# Antibody Fv design against a putative endonuclease

The site on this target, a putative gammaproteobacterial endonuclease related to Holliday junction resolvase, mixes aromatic and methionine side chains with charges of both signs. A binder must cover the nonpolar surface without leaving the neighbouring charges buried and unpaired.

Target sequence: MDGFQFEAFLVEIFQTIGYEVKETKNTADQGADLFVSRFGKNMVIQAKNYSGSVGNAAVQQAISAKAFYGCDEAMVVTNSYYTKSAKELAGTSGVWLIDREGLQSYLDDYNQKLIEVF

Starting Fv: VH: QVQLVQSGAEVKKPGASVKVSCKAFGYTLTRGYIHWVRQAPGQGLEWVGWINSQNGKTNYAQKFQGRVTMTRDTSISTAYMELSRLRSDDTAVYYCARSEFPGGPFDIWGQGTMVTVSS VL: DIQMTQSPSSVSASVGDRVTIACRASESISNELNWYQQRPGKAPQLLIYAASSLHSGVPSRFSGSGSGTDFTLTINSLQPEDFATYYCQQTYNDPITFGGGTKLEIK

Modelled complex:
Amino acid sequence: MDGFQFEAFLVEIFQTIGYEVKETKNTADQGADLFVSRFGKNMVIQAKNYSGSVGNAAVQQAISAKAFYGCDEAMVVTNSYYTKSAKELAGTSGVWLIDREGLQSYLDDYNQKLIEVF
Amino acid sequence: QVQLVQSGAEVKKPGASVKVSCKAFGYTLTRGYIHWVRQAPGQGLEWVGWINSQNGKTNYAQKFQGRVTMTRDTSISTAYMELSRLRSDDTAVYYCARSEFPGGPFDIWGQGTMVTVSS
Amino acid sequence: DIQMTQSPSSVSASVGDRVTIACRASESISNELNWYQQRPGKAPQLLIYAASSLHSGVPSRFSGSGSGTDFTLTINSLQPEDFATYYCQQTYNDPITFGGGTKLEIK
Repeated sequence: MDGFQFEAFLVEIFQTIGYEVKETKNTADQGADLFVSRFGKNMVIQAKNYSGSVGNAAVQQAISAKAFYGCDEAMVVTNSYYTKSAKELAGTSGVWLIDREGLQSYLDDYNQKLIEVF
Repeated sequence: QVQLVQSGAEVKKPGASVKVSCKAFGYTLTRGYIHWVRQAPGQGLEWVGWINSQNGKTNYAQKFQGRVTMTRDTSISTAYMELSRLRSDDTAVYYCARSEFPGGPFDIWGQGTMVTVSS
Repeated sequence: DIQMTQSPSSVSASVGDRVTIACRASESISNELNWYQQRPGKAPQLLIYAASSLHSGVPSRFSGSGSGTDFTLTINSLQPEDFATYYCQQTYNDPITFGGGTKLEIK
């Protein structure tokens, strides 16, 4: 699955579990792949489809995107895992980190919603 | 459907502890917050605190600091609130409730757990 | 701490009436004000979030307004099922605080 397919996959998941979703490509240097909103709050999401661990740089990009777009929240999502330093930075900065297990949880929620609909 | 299901009613003596569970169904306890709110008989709602479902950080109302402990076990999608050194004025219905964001509303509530503290 | 003052503490009204409930914050909370309905013996349920946004499945006879410190919940054309206690809640700063409640009794 390439990065484009990964983003499309996330759009489908977030929409199905109850978020309003916007994709954007207008700020490649600003670290935003998706915007989601619910309950009057918005969140910028950075998607990382890596074979290796996700480091500080991804968290720093999410912090910068949150500030630039004026979002309430920021999240990094990966099919992999985070380094210790990424987890520490996210913990102090309030960035949500979704790793492989967390992504599987979202996929389970998505599949449950599809069963309820059909 | 998303719901929070709490453990059953408890009767305790002063000085004891109580631990109330809150199990999530139809959603996983991987992100967002579980709040605990109590309501004494015939009274309003009083916030006890929250736990961050992702990382287990907590924030407690000052009134409960030192007596309350909130935990969660993500493997079974369950949050817990333990209140120690119980007093008669801790008699209340205890609710768990979810919020997805800081500053967001409590969109899902558990059914409540009556805790009665009497001599 | 942000104190939430709710008025009136109770109101009696007839089916079809318009009811207005006020909530005042001790300092500005922007629009981070929510309203809940609690029917007797039940858990609270979300009605309105972000001062004026109607939660999914809530009848359109409910509306919220206000910003800053002064907020209002309005129920148009009161129905028998609206007999309940209503709470406002600020989520702007911890500790999270609620208004004292307004008990709506239907004649």

All structures and binding effects described here are computed, and none is measured in a laboratory. Numbering is sequential along each chain, and binder residues are labelled heavy or light. Each round mutates the best design so far, the incumbent, and is compared with it.

Round 1. Heavy R31A + light Y49L is predicted to bind far worse. In the starting design, heavy R31 hydrogen-bonds to target Y19 and Y106 and lies against M75 and W96, while light Y49 rests on target F39. The variant cannot be placed reliably. Alanine's short reach is a plausible cause, but the mutations are not separated.

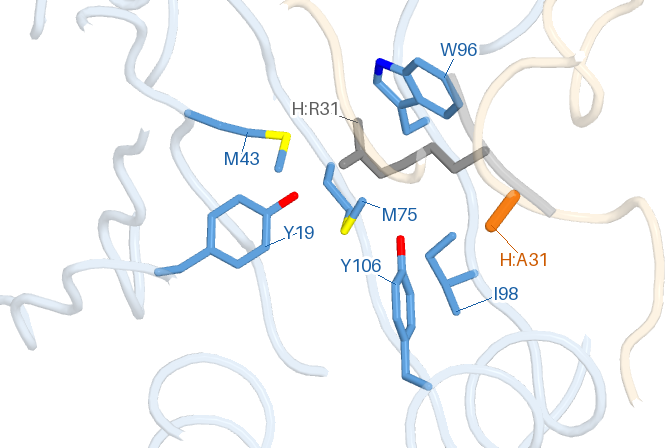
Heavy R31A is shown near target Y19, M75, W96 and Y106, with the old side chain gray, the new one orange and target residues blue. These views use one predicted model apiece and draw its polar contacts as dashes; the description keeps to bonds found in a majority of the models.

Round 2. Heavy G26S + heavy R31F + light Y49T leaves computed binding about level and is not kept. Heavy F31 gives up arginine's hydrogen bonds but covers target M43, M75, W96 and I98, so nonpolar contact may compensate. Light T49 still meets target F39, and heavy position 26 stays peripheral.

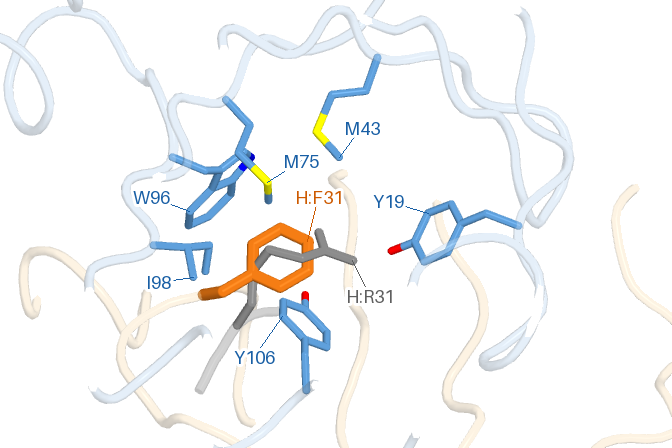
Heavy R31F is shown with target M43, M75, W96 and I98.

Round 3. Light E32D makes little predicted difference, and the starting design remains the incumbent. The shorter acid preserves the salt bridge to target K41, suggesting that either length serves. Meanwhile, heavy R31 leaves target M75 and W96 to lie against Y106 and pair with D109.

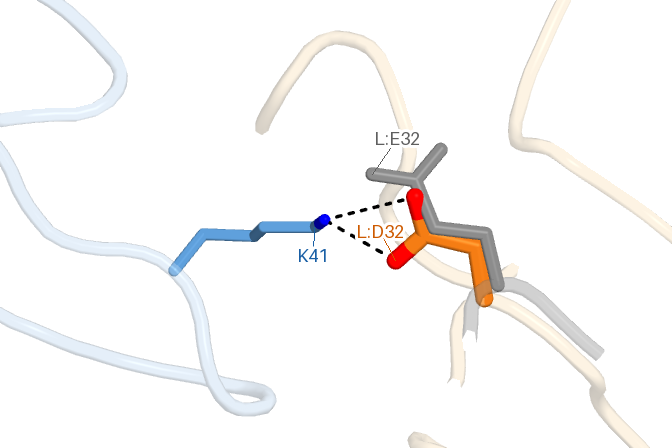
Light E32D is shown with target K41.

Round 4. Heavy P102F is predicted to boost binding and is carried forward. Proline only rests against target E73, whereas the new residue hydrogen-bonds to it through its backbone. Proline lacks an amide hydrogen, so its removal may matter more than the added ring. Heavy F101 also reaches target N42, although heavy R31 loses its bond to target Y19.

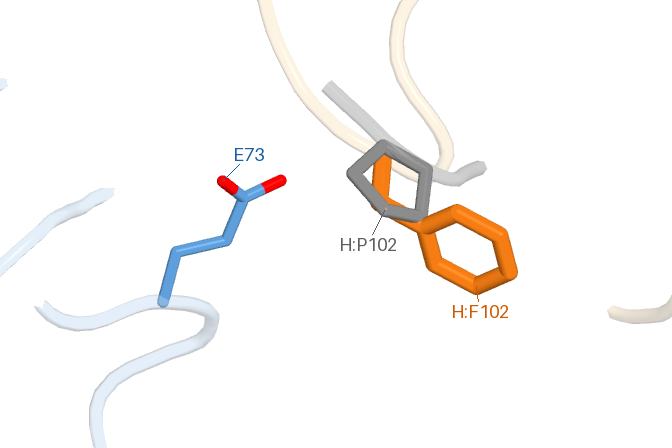
Heavy P102F is shown with target E73.

Round 5. With heavy K57N + heavy E100W + light H55W, computed binding goes down sharply, and no dependable complex emerges. In the incumbent, heavy E100 bonds to target Y19 and pairs with R38, light H55 contacts target F39, and heavy K57 grazes target G91. Replacing a paired acid with bulky tryptophan is the likeliest cause, though it is not tested alone.

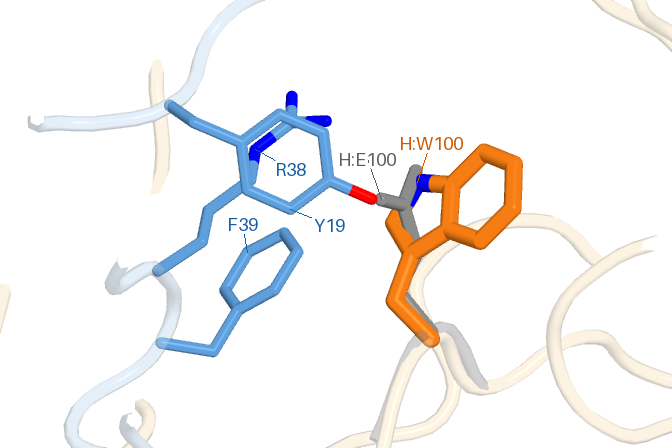
Heavy E100W, laid onto the earlier design's pose, is shown with target Y19, R38 and F39.

Round 6. Heavy F101S + heavy G104L + light E32K gives a large predicted loss, with the binding geometry left uncertain. Serine removes a ring nestled among target Y19, R38, K41, N42, M43 and E73. Leucine adds bulk near target K41, and light K32 replaces that lysine's acidic partner with a like charge. Any of these could contribute.

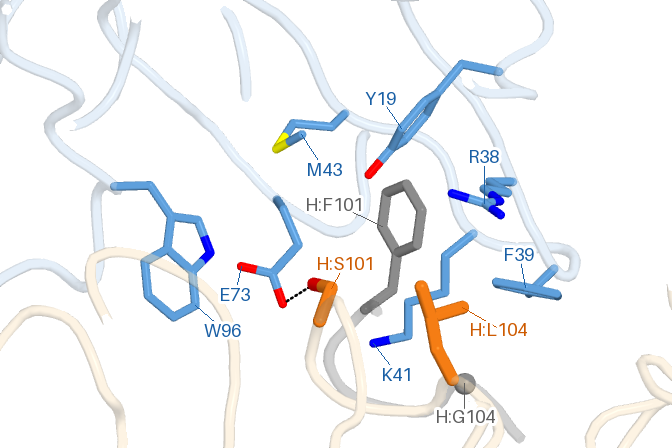
Heavy F101S + heavy G104L is shown with target Y19, R38, K41, M43 and E73.

Round 7. Heavy T30A + heavy K57D + heavy G104A roughly matches the incumbent in silico and is set aside. The original residues only skim the target. The binder shifts, bringing heavy A30 against target E101 and moving the backbone bonding of heavy T28 from target D109 to S105 and D108. This edge appears to allow alternative arrangements.

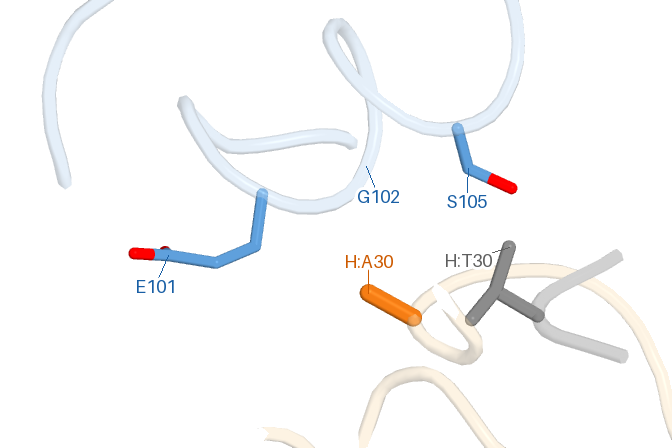
Heavy T30A is shown with target E101, G102 and S105.

Round 8. Heavy F101R is predicted to diminish binding greatly, and the variant has no well-defined placement. This single mutation isolates the importance of the phenylalanine. Arginine probably fits poorly where the ring lies against target Y19 and M43, and it would bring positive charge close to target R38 and K41.

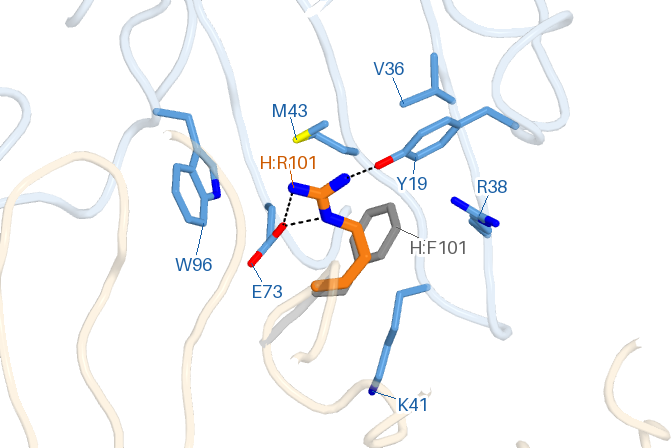
Heavy F101R is shown with target Y19, R38, K41, M43 and E73.

Round 9. Heavy N52H + light Y49L underperforms in silico. The new residues keep their respective contacts with target W96 and F39, but light H55 loses target F39 and heavy T28 loses its backbone bond to target D109. The cost may therefore be indirect, and it cannot be assigned to either mutation.

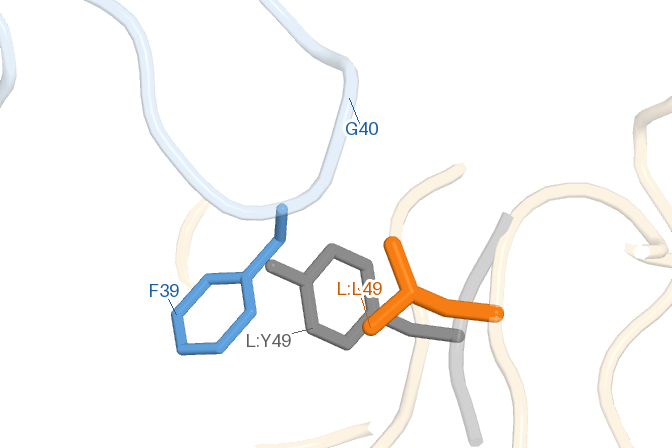
Light Y49L is shown with target F39 and G40.

Round 10. With heavy G32A + light T91S, computed binding goes up, and both mutations enter the incumbent. Before and after, heavy position 32 only brushes target W96, and light position 91 makes no lasting contact. Heavy R31 regains its bond to target Y19, while heavy Q1 and T28 lose contacts. These changes do not clearly explain the gain.

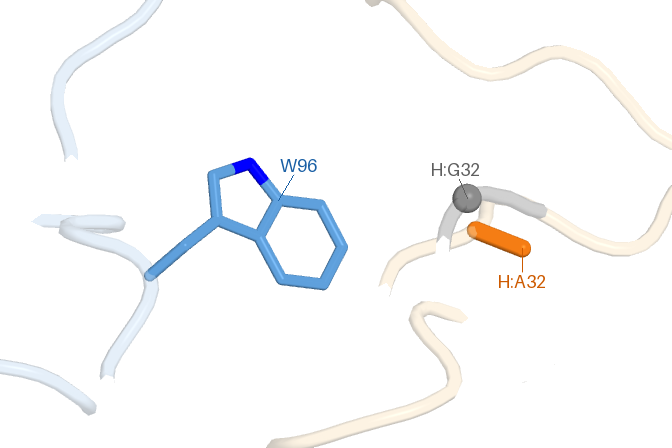
Heavy G32A is shown with target W96.

Round 11. Heavy Q54V + heavy F102Y + light E32D is predicted to bind better and becomes the incumbent. Valine gives up glutamine's contact and hydrogen bond with target L97 but offers W96 a compact nonpolar partner. Heavy Y102 keeps the backbone bond to target E73, and light D32 keeps the salt bridge to target K41. Heavy T30 also settles against target S105 and bonds to D109. No single mutation can be credited, and light E32D alone was neutral earlier.

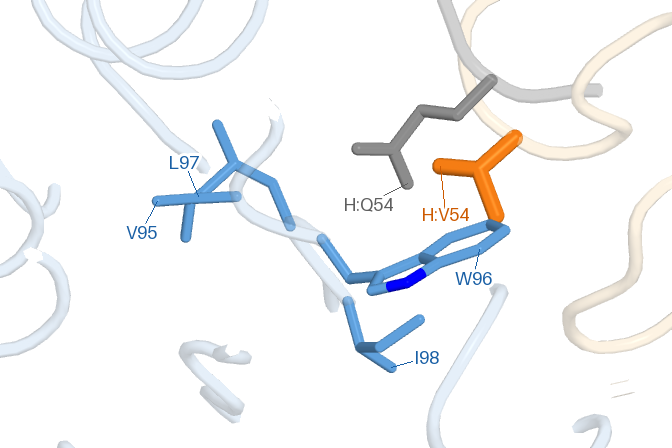
Heavy Q54V is shown with target V95, W96, L97 and I98.

Round 12. Heavy E100D leaves predicted binding essentially unchanged and is not adopted. Aspartate retains the hydrogen bond to target Y19 and the salt bridge to R38, while its packing moves from target R38 to Y19 and F39. The carboxylate seems to matter more than side-chain length.

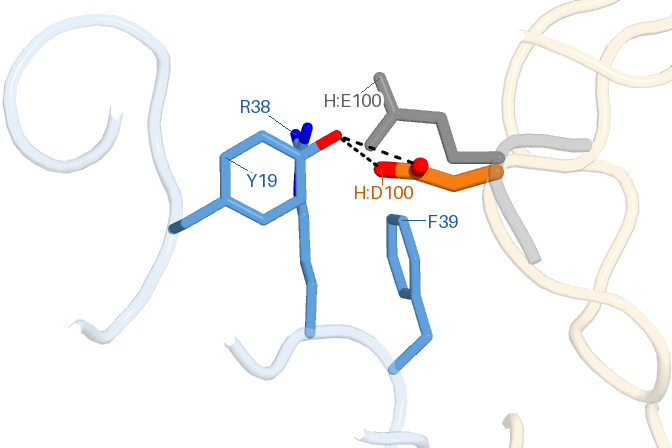
Heavy E100D is shown with target Y19, R38 and F39.

Round 13. Heavy R31F + heavy Y102K gives a predicted loss. Phenylalanine again covers target M43, M75 and W96 but forfeits the hydrogen bonds to Y19 and Y106, and heavy T30 loses its bond to target D109. Heavy K102 keeps the backbone bond to target E73. Because heavy R31F was tolerated in round 2, the lysine or the changed background may be responsible.

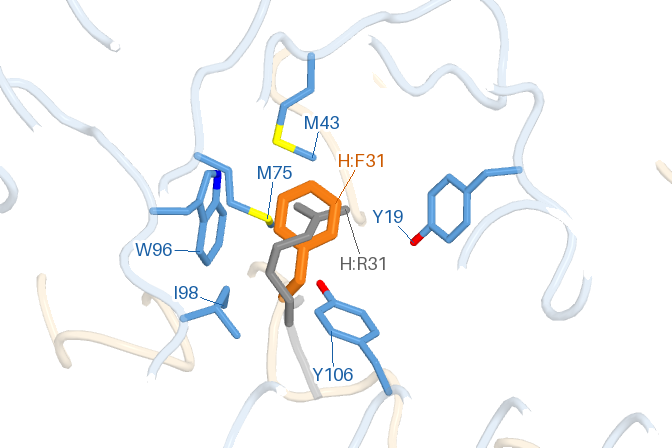
Heavy R31F is shown with target Y19, M43, M75, W96 and Y106.

Round 14. Heavy A32M performs about the same in silico, so alanine stays. Despite its length, methionine remains in only glancing contact with target W96. The extra bulk appears to be accommodated without adding useful interface.

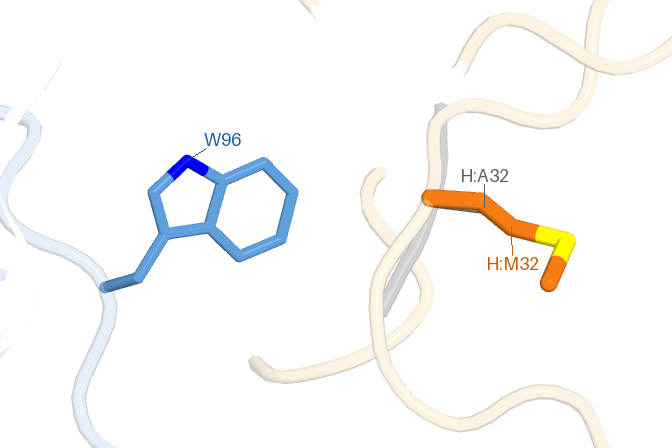
Heavy A32M is shown with target W96.

Round 15. Heavy G103P + heavy G104P is predicted to bind much worse. Both glycines lie at the fringe of target K41. Heavy P103 now presses against that lysine, while heavy P104 has no stable contact. The contacts do not account for the loss, but prolines may prevent a backbone shape that this CDR-H3 loop needs.

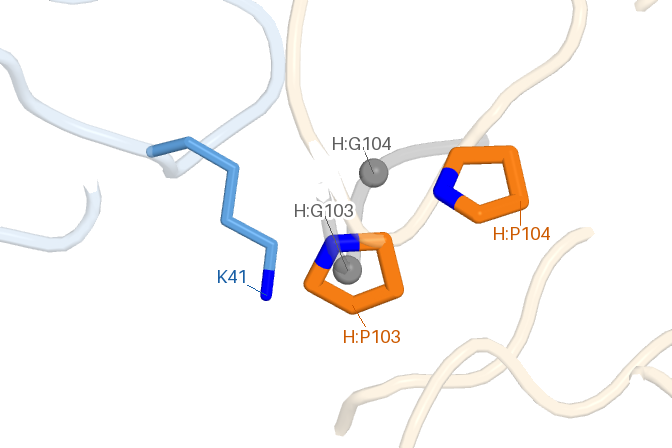
Heavy G103P + heavy G104P is shown with target K41.

Round 16. Heavy T30S + heavy V54Q + light D32Y underperforms by a wide margin in silico. Heavy S30 loses threonine's contacts with target S105, Y106 and D109. Light Y32 touches and hydrogen-bonds to target K41 but cannot form a salt bridge, and heavy F101 slips off target M43. Heavy Q54 recovers its bond to the target L97 backbone, apparently without offsetting these losses.

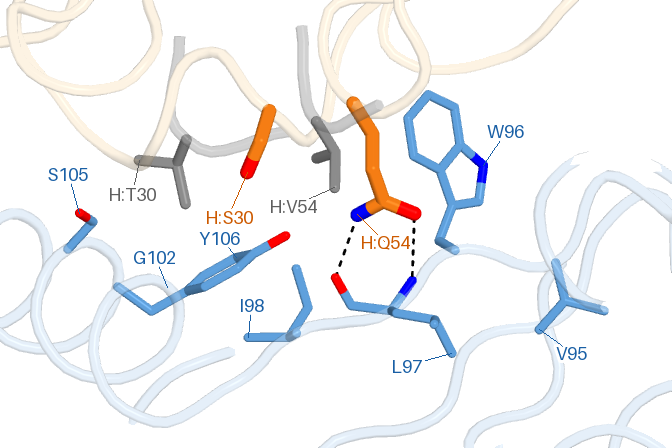
Heavy V54Q + heavy T30S is shown with target W96, L97, S105 and Y106.

Round 17. After heavy K57S, computed binding holds about steady, and the incumbent is retained. Lysine only grazes target G91 and serine makes no persistent contact, which suggests that this side chain contributes little.

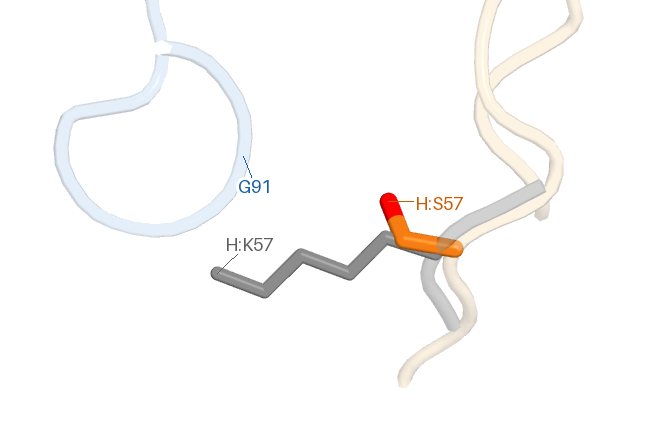
Heavy K57S is shown with target G91.

The best design is the incumbent from round 11, which carries heavy G32A + heavy Q54V + heavy P102Y + light E32D + light T91S. It is predicted to bind far better than the starting design, and its interface is modelled with confidence.

Final Fv: VH: QVQLVQSGAEVKKPGASVKVSCKAFGYTLTRAYIHWVRQAPGQGLEWVGWINSVNGKTNYAQKFQGRVTMTRDTSISTAYMELSRLRSDDTAVYYCARSEFYGGPFDIWGQGTMVTVSS VL: DIQMTQSPSSVSASVGDRVTIACRASESISNDLNWYQQRPGKAPQLLIYAASSLHSGVPSRFSGSGSGTDFTLTINSLQPEDFATYYCQQSYNDPITFGGGTKLEIK

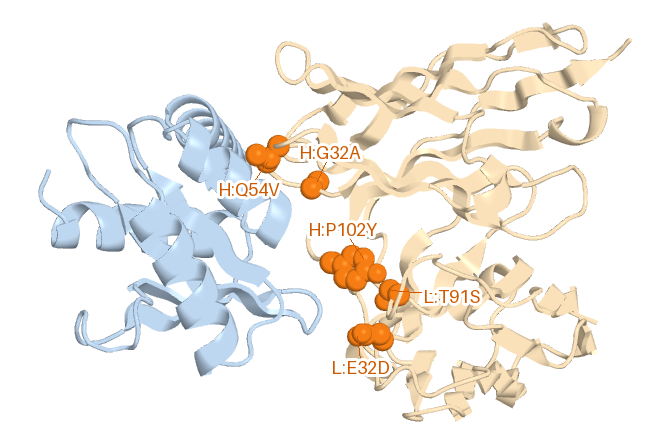
The final complex is shown with the target pale blue, the binder pale orange and the side chains that differ from the start as orange spheres.

Against this target, the predictions favor an aromatic anchor flanked by acids. Heavy F101 sits among target Y19, R38, K41 and M43, while glutamate or aspartate at heavy 100 and light 32 pairs with target R38 and K41, respectively. At heavy 102 they favor phenylalanine or tyrosine, with a backbone free to bond to target E73.

Around that core, the favored design has a large side chain at heavy 31, where arginine both covers target M75 and W96 and bonds to Y19 and Y106. Heavy Y33, N52 and V54 surround target W96, heavy T30 bonds to target D109, and the rings of light Y49 and H55 meet target F39.

The predictions argue most directly against arginine at heavy 101, proline at heavy 102 and paired prolines at heavy 103 and 104. With less certainty, because the mutations come in combinations, they also disfavor truncating heavy 31 or 101 and removing either flanking acid.